Mutating a minibinder against a Helicobacter pylori Fic family protein

The target is a Fic family protein from Helicobacter pylori.

Target sequence: MNFLLPNKGVFKTTDNTILGASFETTPHFQVPMAMKEWCDNLNYKMKTLQDKEEKLKAILEQHILFERIHLFSDGNGRVGRMLIFYNTLEQNLIPFVITKEQKEAYIKALDTRNTESLYQLAKVSQEFELTRIQGQMVLNKNKP

Starting binder sequence: MKFFSKVDVLLTLLRLYARRLVEIAKKINPKLLNERIGFEAEASAFAKALKGKDVSAEDVKKKYKKIAKKYGVDVDLFLEYIDDFFDDDD

This is the structural model for those sequences.
């Protein structure tokens, strides 16, 4: 329900093509309805799903859809990844980033709408982040 | 659908991250729990005080890092993640 979007983007008024992608974005005149449905579906899934891994898959599936809607004429990828960060934190999941080493596989997952491959990338990055946080807490144990 | 300023989104992310660290400390190191609760409380008070105000993202990040350091929390990588989201060229 409390889904946040940055208000600095400019909504597209013409159709966009994602450079290097093989799929088409949502036509500009359909974007407002597509975004409303997108927000409603995301909020419904976050409210009703109970399993952490199913929540993560839903967040990532919605991310692929967000990038294909292409709400903004610029910065859509950054906003989409920020939304992953927000939703993972709000759902008490481990947040993560897509690394440079993962970028080709990430773009391919968006291009082919492959939620499962994106999920595997996310799990790898979540494991790294969790290990880092746990290591910090172990190393920072109270000393005499 | 609600739209918020970049700074209000930033403040929310900072608060949620501090909350997440409390939950992890509960699980793996209860001795740090009081420090992480203190960090989360001060980060939340900080975010509340700045909500709706005209402050720069740079000032917000600088103060948050100072709070985290007071509690022995390293937030540098987390803030790097956020830098990618909040391009000041808009």
């Amino acid at each position: 329900m409390n889904f946040l979007l940055p208000n600095k983007g400019v909504f597209k008024t013409t159709d966009n093509t994602i450079l290097g992608a093989s799929f088409e974005t949502t036509p500009h005149f359909q974007v407002p309805m597509a975004m409303k449905e997108w927000c409603d579906n995301l909020n419904y899934k976050m409210k009703t799903l109970q399993d952490k891994e199913e929540k993560l898959k839903a967040i990532l599936e919605q991310h692929i859809l967000f990038e294909r809607i292409h709400l903004f004429s610029d910065g859509n990828g950054r906003v989409g990844r920020m939304l992953i960060f927000y939703n993972t934190l709000e759902q008490n999941l481990i947040p993560f980033v897509i690394t440079k080493e993962q970028k080709e596989a990430y773009i391919k997952a968006l291009d082919t709408r492959n939620t499962e491959s994106l999920y595997q990338l996310a799990k790898v990055s979540q494991e790294f982040e969790l290990t880092r946080i746990q290591g910090q807490m172990v190393l920072n144990k109270n000393k005499p | 659908m609600k739209f918020f300023s970049k700074v209000d989104v930033l403040l929310t992310l900072l608060r949620l991250y501090a909350r997440r660290l409390v939950e992890i400390a509960k699980k793996i190191n209860p001795k740090l729990l009081n420090e992480r609760i203190g960090f989360e409380a001060e980060a939340s008070a900080f975010a509340k005080a700045l909500k709706g105000k005209d402050v720069s993202a740079e000032d917000v990040k600088k103060k948050y890092k100072k709070i985290a350091k007071k509690y022995g929390v390293d937030v540098d990588l987390f803030l790097e993640y956020i830098d990618d989201f909040f391009d000041d060229d808009d």

Every structure and every effect on binding described here is a computed prediction, not a measurement.

1. With A25L+N29V in the starting binder, is binding to the target tightened or loosened? Prediction: Greatly loosened, by the look of it. Binder Ala25 originally rests against target Met137, and binder Asn29 hydrogen-bonds to that methionine's backbone. Leucine needs more room and valine has no polar side chain, but the variant cannot be placed reliably on the target, so neither explanation can be checked. The starting design remains the baseline, the best design so far.

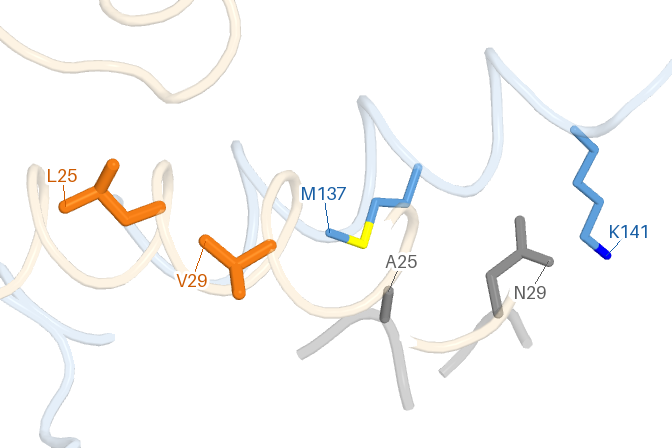
A25L and N29V laid onto the earlier pose near target Met137 and Lys141, with old side chains gray, new ones orange and target residues blue. Here and below, any dashes link polar atoms that lie close in one sampled model; a bond that most other predictions lack is treated as absent in the text.

2. What is the net effect on binding when the baseline becomes the R20L+I28S+D84K variant? Prediction: A large net gain. Arg20, on the binder's first helix, lies close to the like charge of target Lys52. Leucine removes that pairing and nestles against target Leu89, Asn92, Ile94 and Pro95, a mostly nonpolar patch. Binder Ser28 gives up isoleucine's contact with target Met137 but hydrogen-bonds to Gln134, while binder position 84 only grazes target Arg78 either way. The binder also shifts, and no mutation is tested alone. All three enter the baseline.

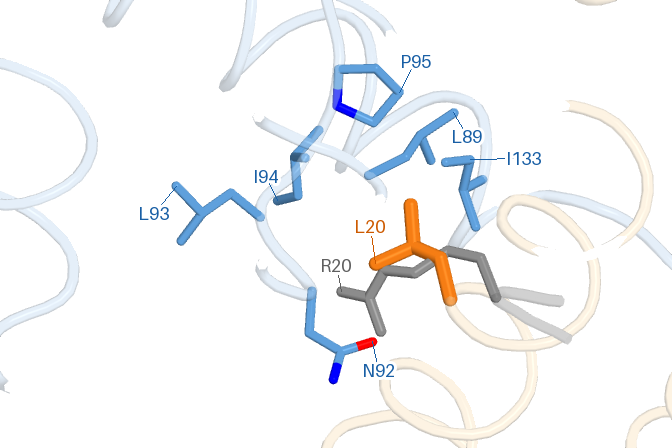
R20L beside target Leu89, Asn92, Leu93, Ile94, Pro95 and Ile133.

3. Could L13F+L20R+Y81D give the binder a tighter hold on the target? Prediction: No, a much looser hold. Restoring binder Arg20 forfeits the packing against target Ile94 and Pro95. Binder Asp81 replaces tyrosine's hydrogen bond to target Glu129 with a like-charge approach, although it forms a salt bridge with Arg132. Binder Phe13 reaches beyond target Tyr86 to Met82 and Phe85, but the pose moves and the binder's N-terminus loses contacts. The baseline stays.

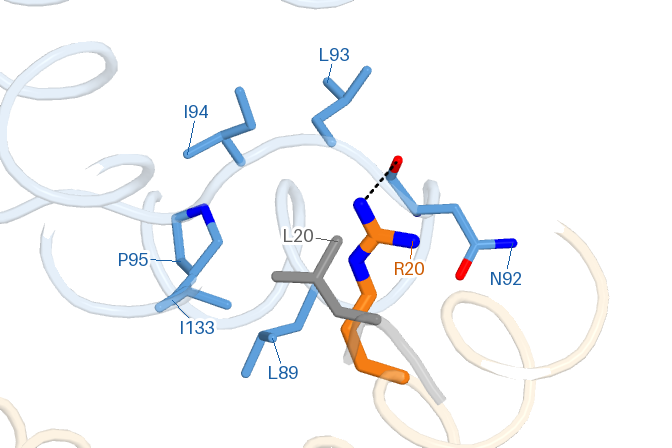
L20R with target Leu89, Asn92, Leu93, Ile94, Pro95 and Ile133.

4. Gain, loss or no change from F78L+Y81D? Prediction: Essentially no change. On the binder's fourth helix, Leu78 packs against target Phe85 as phenylalanine does. Binder Asp81 again sits near target Glu129 and pairs with Arg132, so attraction may offset repulsion. This suggests that Y81D alone does not account for the large drop in trial 3. Neither mutation is kept.

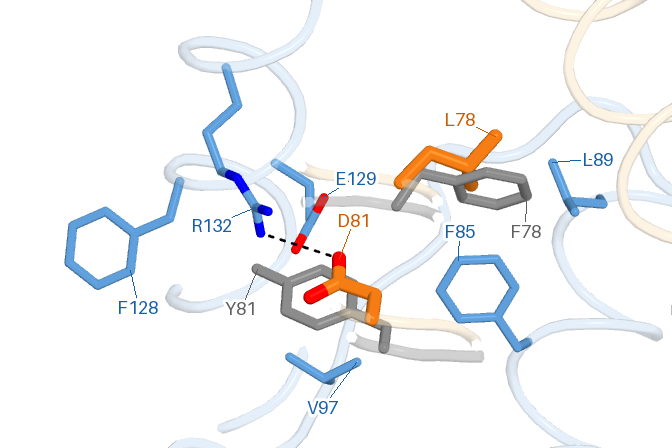
F78L and Y81D among target Phe85, Leu89, Val97, Phe128, Glu129 and Arg132.

5. With F4K+V9A+I37E, is binding tightened or loosened? Prediction: Loosened, it appears. Phe4, in the binder's N-terminal loop, lies against target Leu5 and Lys8, and binder Val9 touches target Phe3 and Met82. Neither the charged lysine nor the smaller alanine keeps a lasting contact, and the binder shifts. Binder position 37 has no stable contact before or after, so lost nonpolar packing is the likelier cause. The baseline stands.

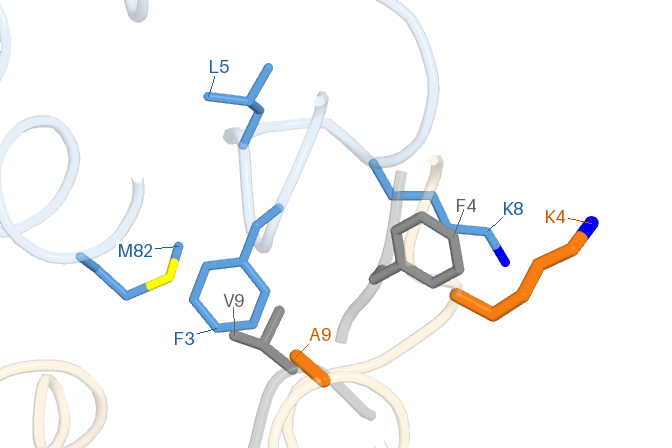
F4K and V9A near target Phe3, Leu5, Lys8 and Met82.

6. What is the net effect on binding of L21Y+R36Y? Prediction: A net gain. Binder Leu21 packs against target Ile133; tyrosine keeps that contact, reaches Gln136 and Met137, and hydrogen-bonds to Gln136. On the binder's second helix, Arg36 only skims the target, whereas tyrosine lies against target Met137 and hydrogen-bonds to Asn140. A ring tipped with a hydroxyl plausibly suits this helix face, where nonpolar side chains alternate with amides. Binder Ile24 and Ala25 also regain contact with target Met137. Both mutations join the baseline, their separate shares unknown.

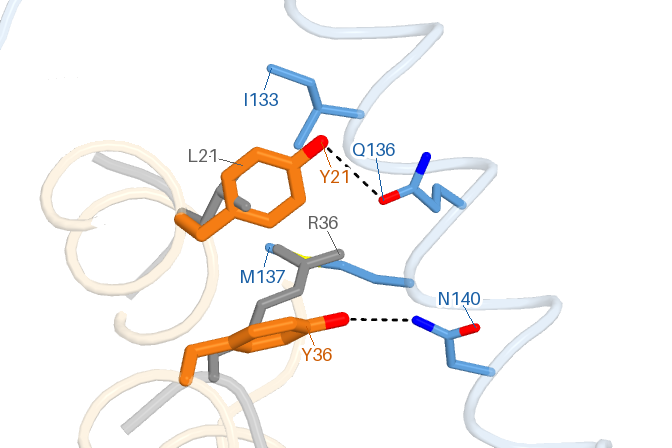
L21Y and R36Y alongside target Ile133, Gln136, Met137 and Asn140.

7. Could L13F+Y17F+Y81D tighten the binder's hold? Prediction: No, a looser hold. Without its hydroxyl, binder residue 17 loses its hydrogen bond to target Arg132. Binder Asp81 again approaches target Glu129, this time with no compensating salt bridge. Binder Phe13 spreads onto target Met82 and Phe85 as before, while the pose shifts and binder Phe3 stops packing against target Val10 and Phe11. None is carried forward.

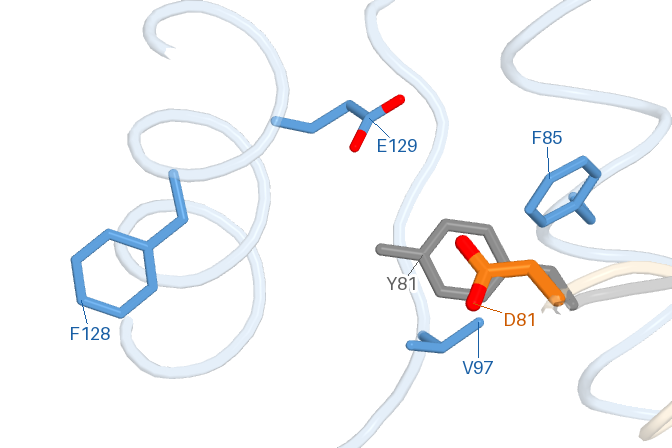
Y81D with target Phe85, Val97, Phe128 and Glu129.

8. Gain, loss or no change from R19L+I24L+D74F? Prediction: Loss. Binder Arg19 hydrogen-bonds to the backbone of target Leu89 and Glu90 and to Asn92, which a leucine side chain cannot do. Binder Leu24 keeps all of isoleucine's partners, and binder Phe74 packs against target Gln136 in place of a backbone hydrogen bond. The missing polar bonds are a reasonable suspect. The baseline is unchanged.

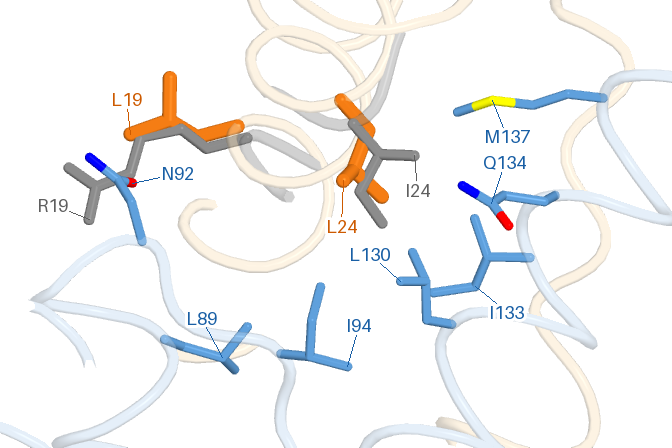
R19L and I24L near target Leu89, Asn92, Ile94, Leu130, Ile133, Gln134 and Met137.

9. With K31S+F85D, is binding tightened or loosened? Prediction: Loosened, by the look of it. Serine at binder position 31 removes a like charge near target Lys141, which should be welcome. However, the binder's Phe85 covers target Arg81, Met82, Phe85 and Val97, and aspartate abandons them for target Arg78. Uncovering that largely hydrophobic patch probably outweighs any electrostatic relief. Both mutations are dropped.

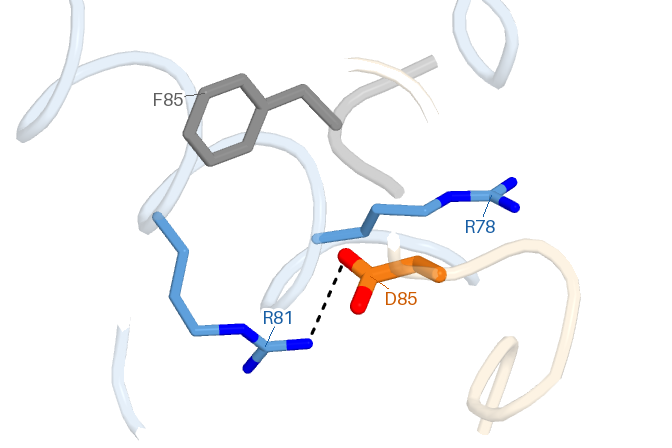
F85D near target Arg78 and Arg81, with the old binder laid onto the new pose.

10. What is the net effect on binding when the baseline is altered by L20R+A25E+N29D? Prediction: A large net loss. In the baseline, binder Leu20 sits among target Leu89, Ile94, Pro95 and Ile133, while binder Ala25 and Asn29 touch target Met137. Charges are likely a poor match for these nonpolar partners, though the variant has no dependable pose in which to see this. The baseline stays.

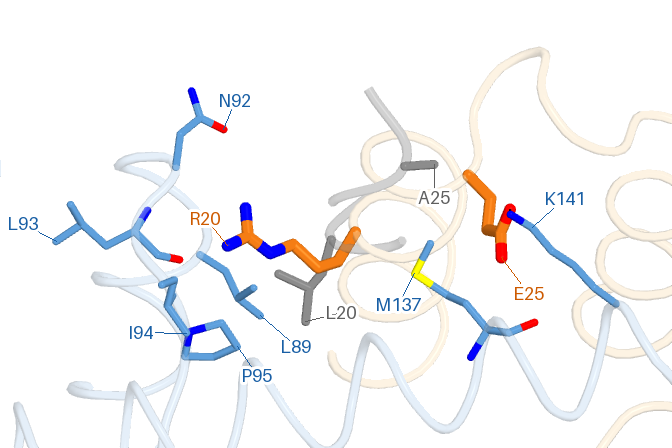
L20R and A25E with target Leu89, Asn92, Leu93, Ile94, Pro95, Met137 and Lys141.

11. Could L16I+Y36N give the binder a tighter hold? Prediction: No, a far looser one. Isoleucine at binder position 16 keeps target Tyr86 and Leu89 but loses Glu90. Binder Asn36, much shorter than tyrosine, scarcely reaches target Met137 and makes no hydrogen bond to Asn140. This fits a useful role for binder Tyr36, although binder Phe3 also loses packing and the causes cannot be separated. Neither mutation is adopted.

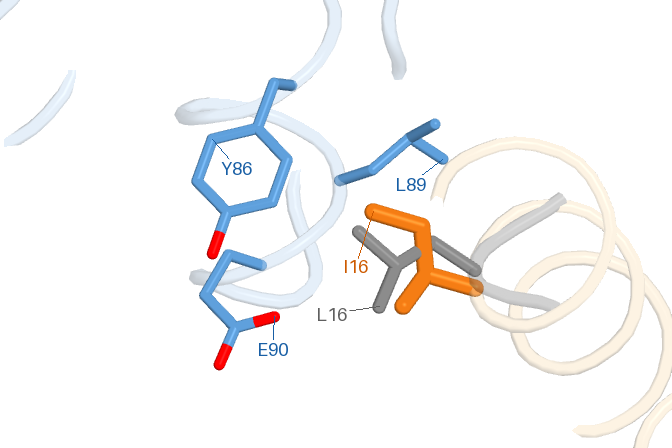
L16I against target Tyr86, Leu89 and Glu90.

12. Gain, loss or no change from K2R+F4N+Y17M? Prediction: Loss. Binder Lys2 pairs backbone to backbone with target Val10, and binder Phe4 rests on target Leu5 and Lys8; both replacements come away from the target. Arginine has the same backbone as lysine, so its detachment may reflect movement of the whole loop. Binder Met17 trades the hydrogen bond to target Arg132 for packing against Leu89 and Ile133. The baseline is retained.

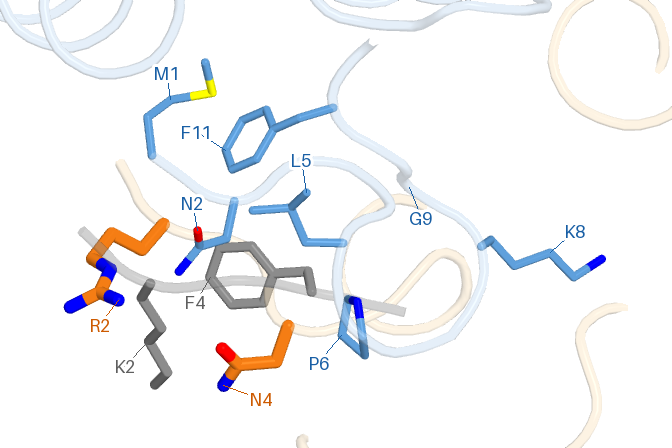
K2R and F4N near target Met1, Asn2, Leu5, Pro6, Lys8, Gly9 and Phe11.

13. With L16Y+R19T+I24M, is binding tightened or loosened? Prediction: Much loosened, it seems. All three lie on the binder's first helix, and the pose shifts. Binder Tyr16 leaves target Tyr86 and Glu90, reaching Phe85 and Pro95 and hydrogen-bonding to Glu129. Binder Thr19 loses all of arginine's hydrogen bonds, and binder Met24 keeps target Met137 but lets go of Ile94, Leu130 and Ile133. The helix apparently no longer seats as well, and the baseline stays.

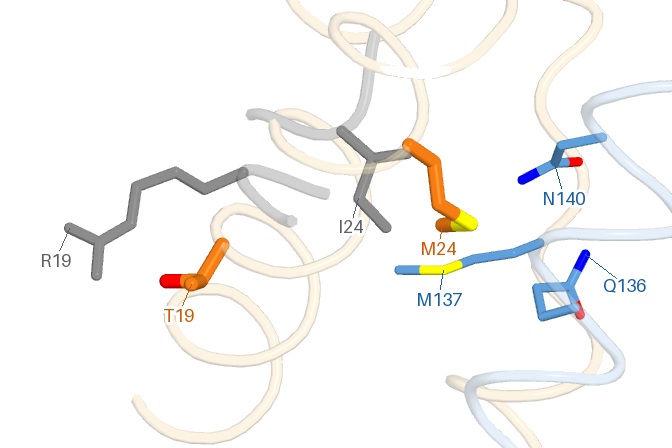
R19T and I24M with target Gln136, Met137 and Asn140, the old binder laid onto the new pose.

14. What is the net effect on binding of K2R+F4W+Y17R? Prediction: A net loss. Binder Arg2 again lacks the backbone pairing with target Val10. Binder Trp4 only brushes the target's N-terminal loop, so being aromatic does not seem sufficient there. Binder Arg17 cannot replace tyrosine's hydrogen bond to target Arg132, itself positively charged, and merely grazes Leu89. Nothing is carried forward.

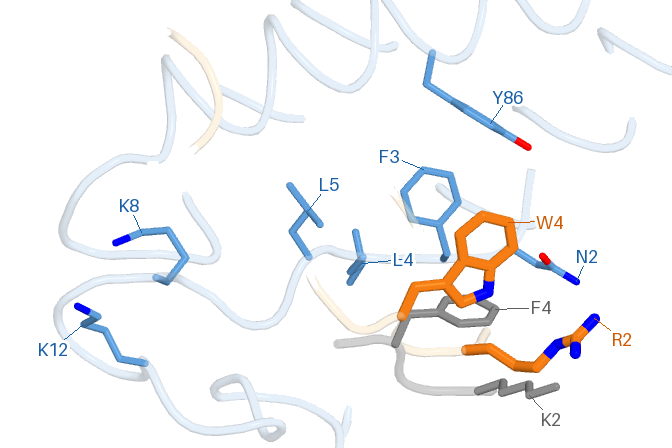
K2R and F4W near target Asn2, Phe3, Leu4, Leu5, Lys8, Lys12 and Tyr86.

15. Could V9A+Y36R tighten the hold on the target? Prediction: No, a looser hold. As in trial 5, binder Ala9 fails to reach target Phe3 and Met82. Returning binder position 36 to arginine gives up both the packing against target Met137 and the hydrogen bond to Asn140. Either loss could explain the result. The baseline stands.

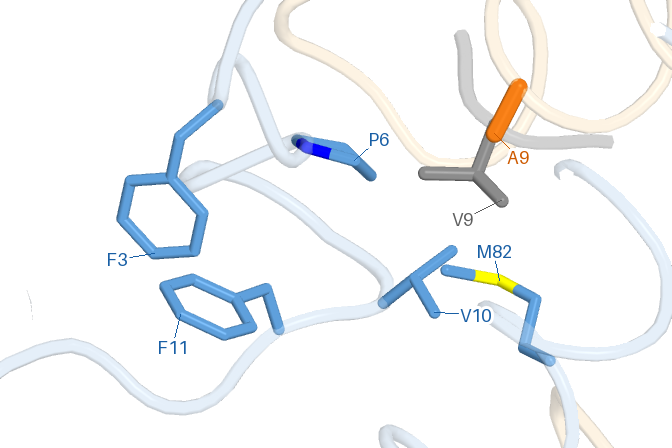
V9A with target Phe3, Pro6, Val10, Phe11 and Met82.

16. Gain, loss or no change from A25S+L32V+F85M? Prediction: Loss. Binder Ser25 and Val32 both still touch target Met137. Binder Met85 keeps target Arg81, Met82 and Phe85 but misses Val97, perhaps because a flexible chain covers the patch less fully than a ring. The pose also shifts and the binder's N-terminal loop loses packing, so no single cause stands out. The baseline is unchanged.

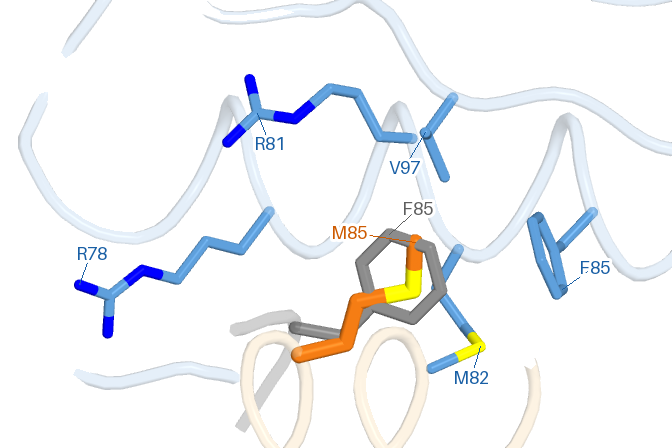
F85M among target Arg78, Arg81, Met82, Phe85 and Val97.

17. With M1E+Y71F, is binding tightened or loosened? Prediction: Loosened, by the look of it. Binder Met1 lies against target Val10, a nonpolar partner that glutamate hardly touches. Binder position 71 only skims target Asn140, with or without its hydroxyl. Binder Leu16 and Leu20 also lose contact with target Glu90 and Ile133 respectively, for reasons the local changes do not reveal. Neither mutation is kept.

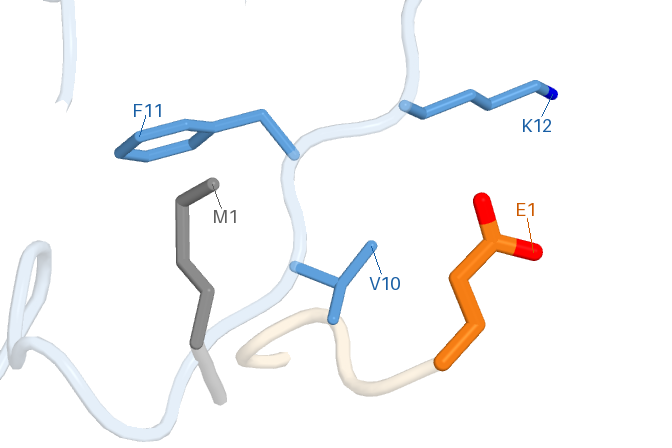
M1E near target Val10, Phe11 and Lys12, with the old binder laid onto the new pose.

18. What is the net effect on binding when the baseline becomes the V9I+Y71T variant? Prediction: A large net loss. Binder Ile9 keeps target Phe3 but loses Met82, and binder Thr71 gives up a marginal contact with target Asn140. The binder's N-terminal loop also loses packing against target Lys8 and Val10. These modest changes do not readily explain so large a drop. The baseline stays.

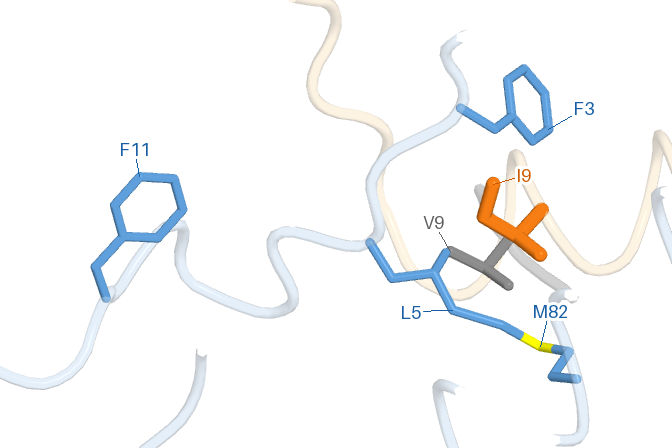
V9I with target Phe3, Leu5, Phe11 and Met82.

The best design overall is the baseline from trial 6, carrying R20L+L21Y+I28S+R36Y+D84K. It is predicted to bind far better than the starting design, with a confidently modelled interface.

Final binder sequence: MKFFSKVDVLLTLLRLYARLYVEIAKKSNPKLLNEYIGFEAEASAFAKALKGKDVSAEDVKKKYKKIAKKYGVDVDLFLEYIDKFFDDDD

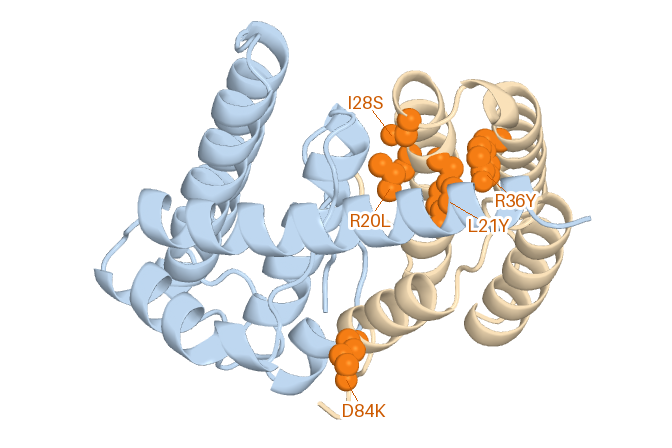
The final complex, with the target pale blue, the binder pale orange and side chains that differ from the start as orange spheres.

For this target, the predictions favor a nonpolar stripe along the binder's first helix: Leu13 and Leu16 against target Tyr86, Leu20 against target Leu89, Ile94 and Pro95, and Ile24 reaching target Leu130 and Ile133. Around target Met137 they favor a small residue at binder position 25 and tyrosines at 21 and 36, whose hydroxyls can reach target Gln136 and Asn140. Hydrogen bonds border this core, from binder Tyr17 to target Arg132, binder Arg19 to the target backbone at Leu89 and Glu90, and binder Ser28 to target Gln134.

They also favor an aromatic ring at binder position 85 over target Met82 and Phe85, valine at 9, and an N-terminal loop whose Met1, Phe3 and Phe4 stay against the target. Binder positions 78 and 81 look more tolerant. Because mutations always come in groups, the cautions are inferences: avoid charges at binder positions 20, 25 and 85, shortening the side chains at 9, 19 and 36, and removing the hydrogen bond at 17.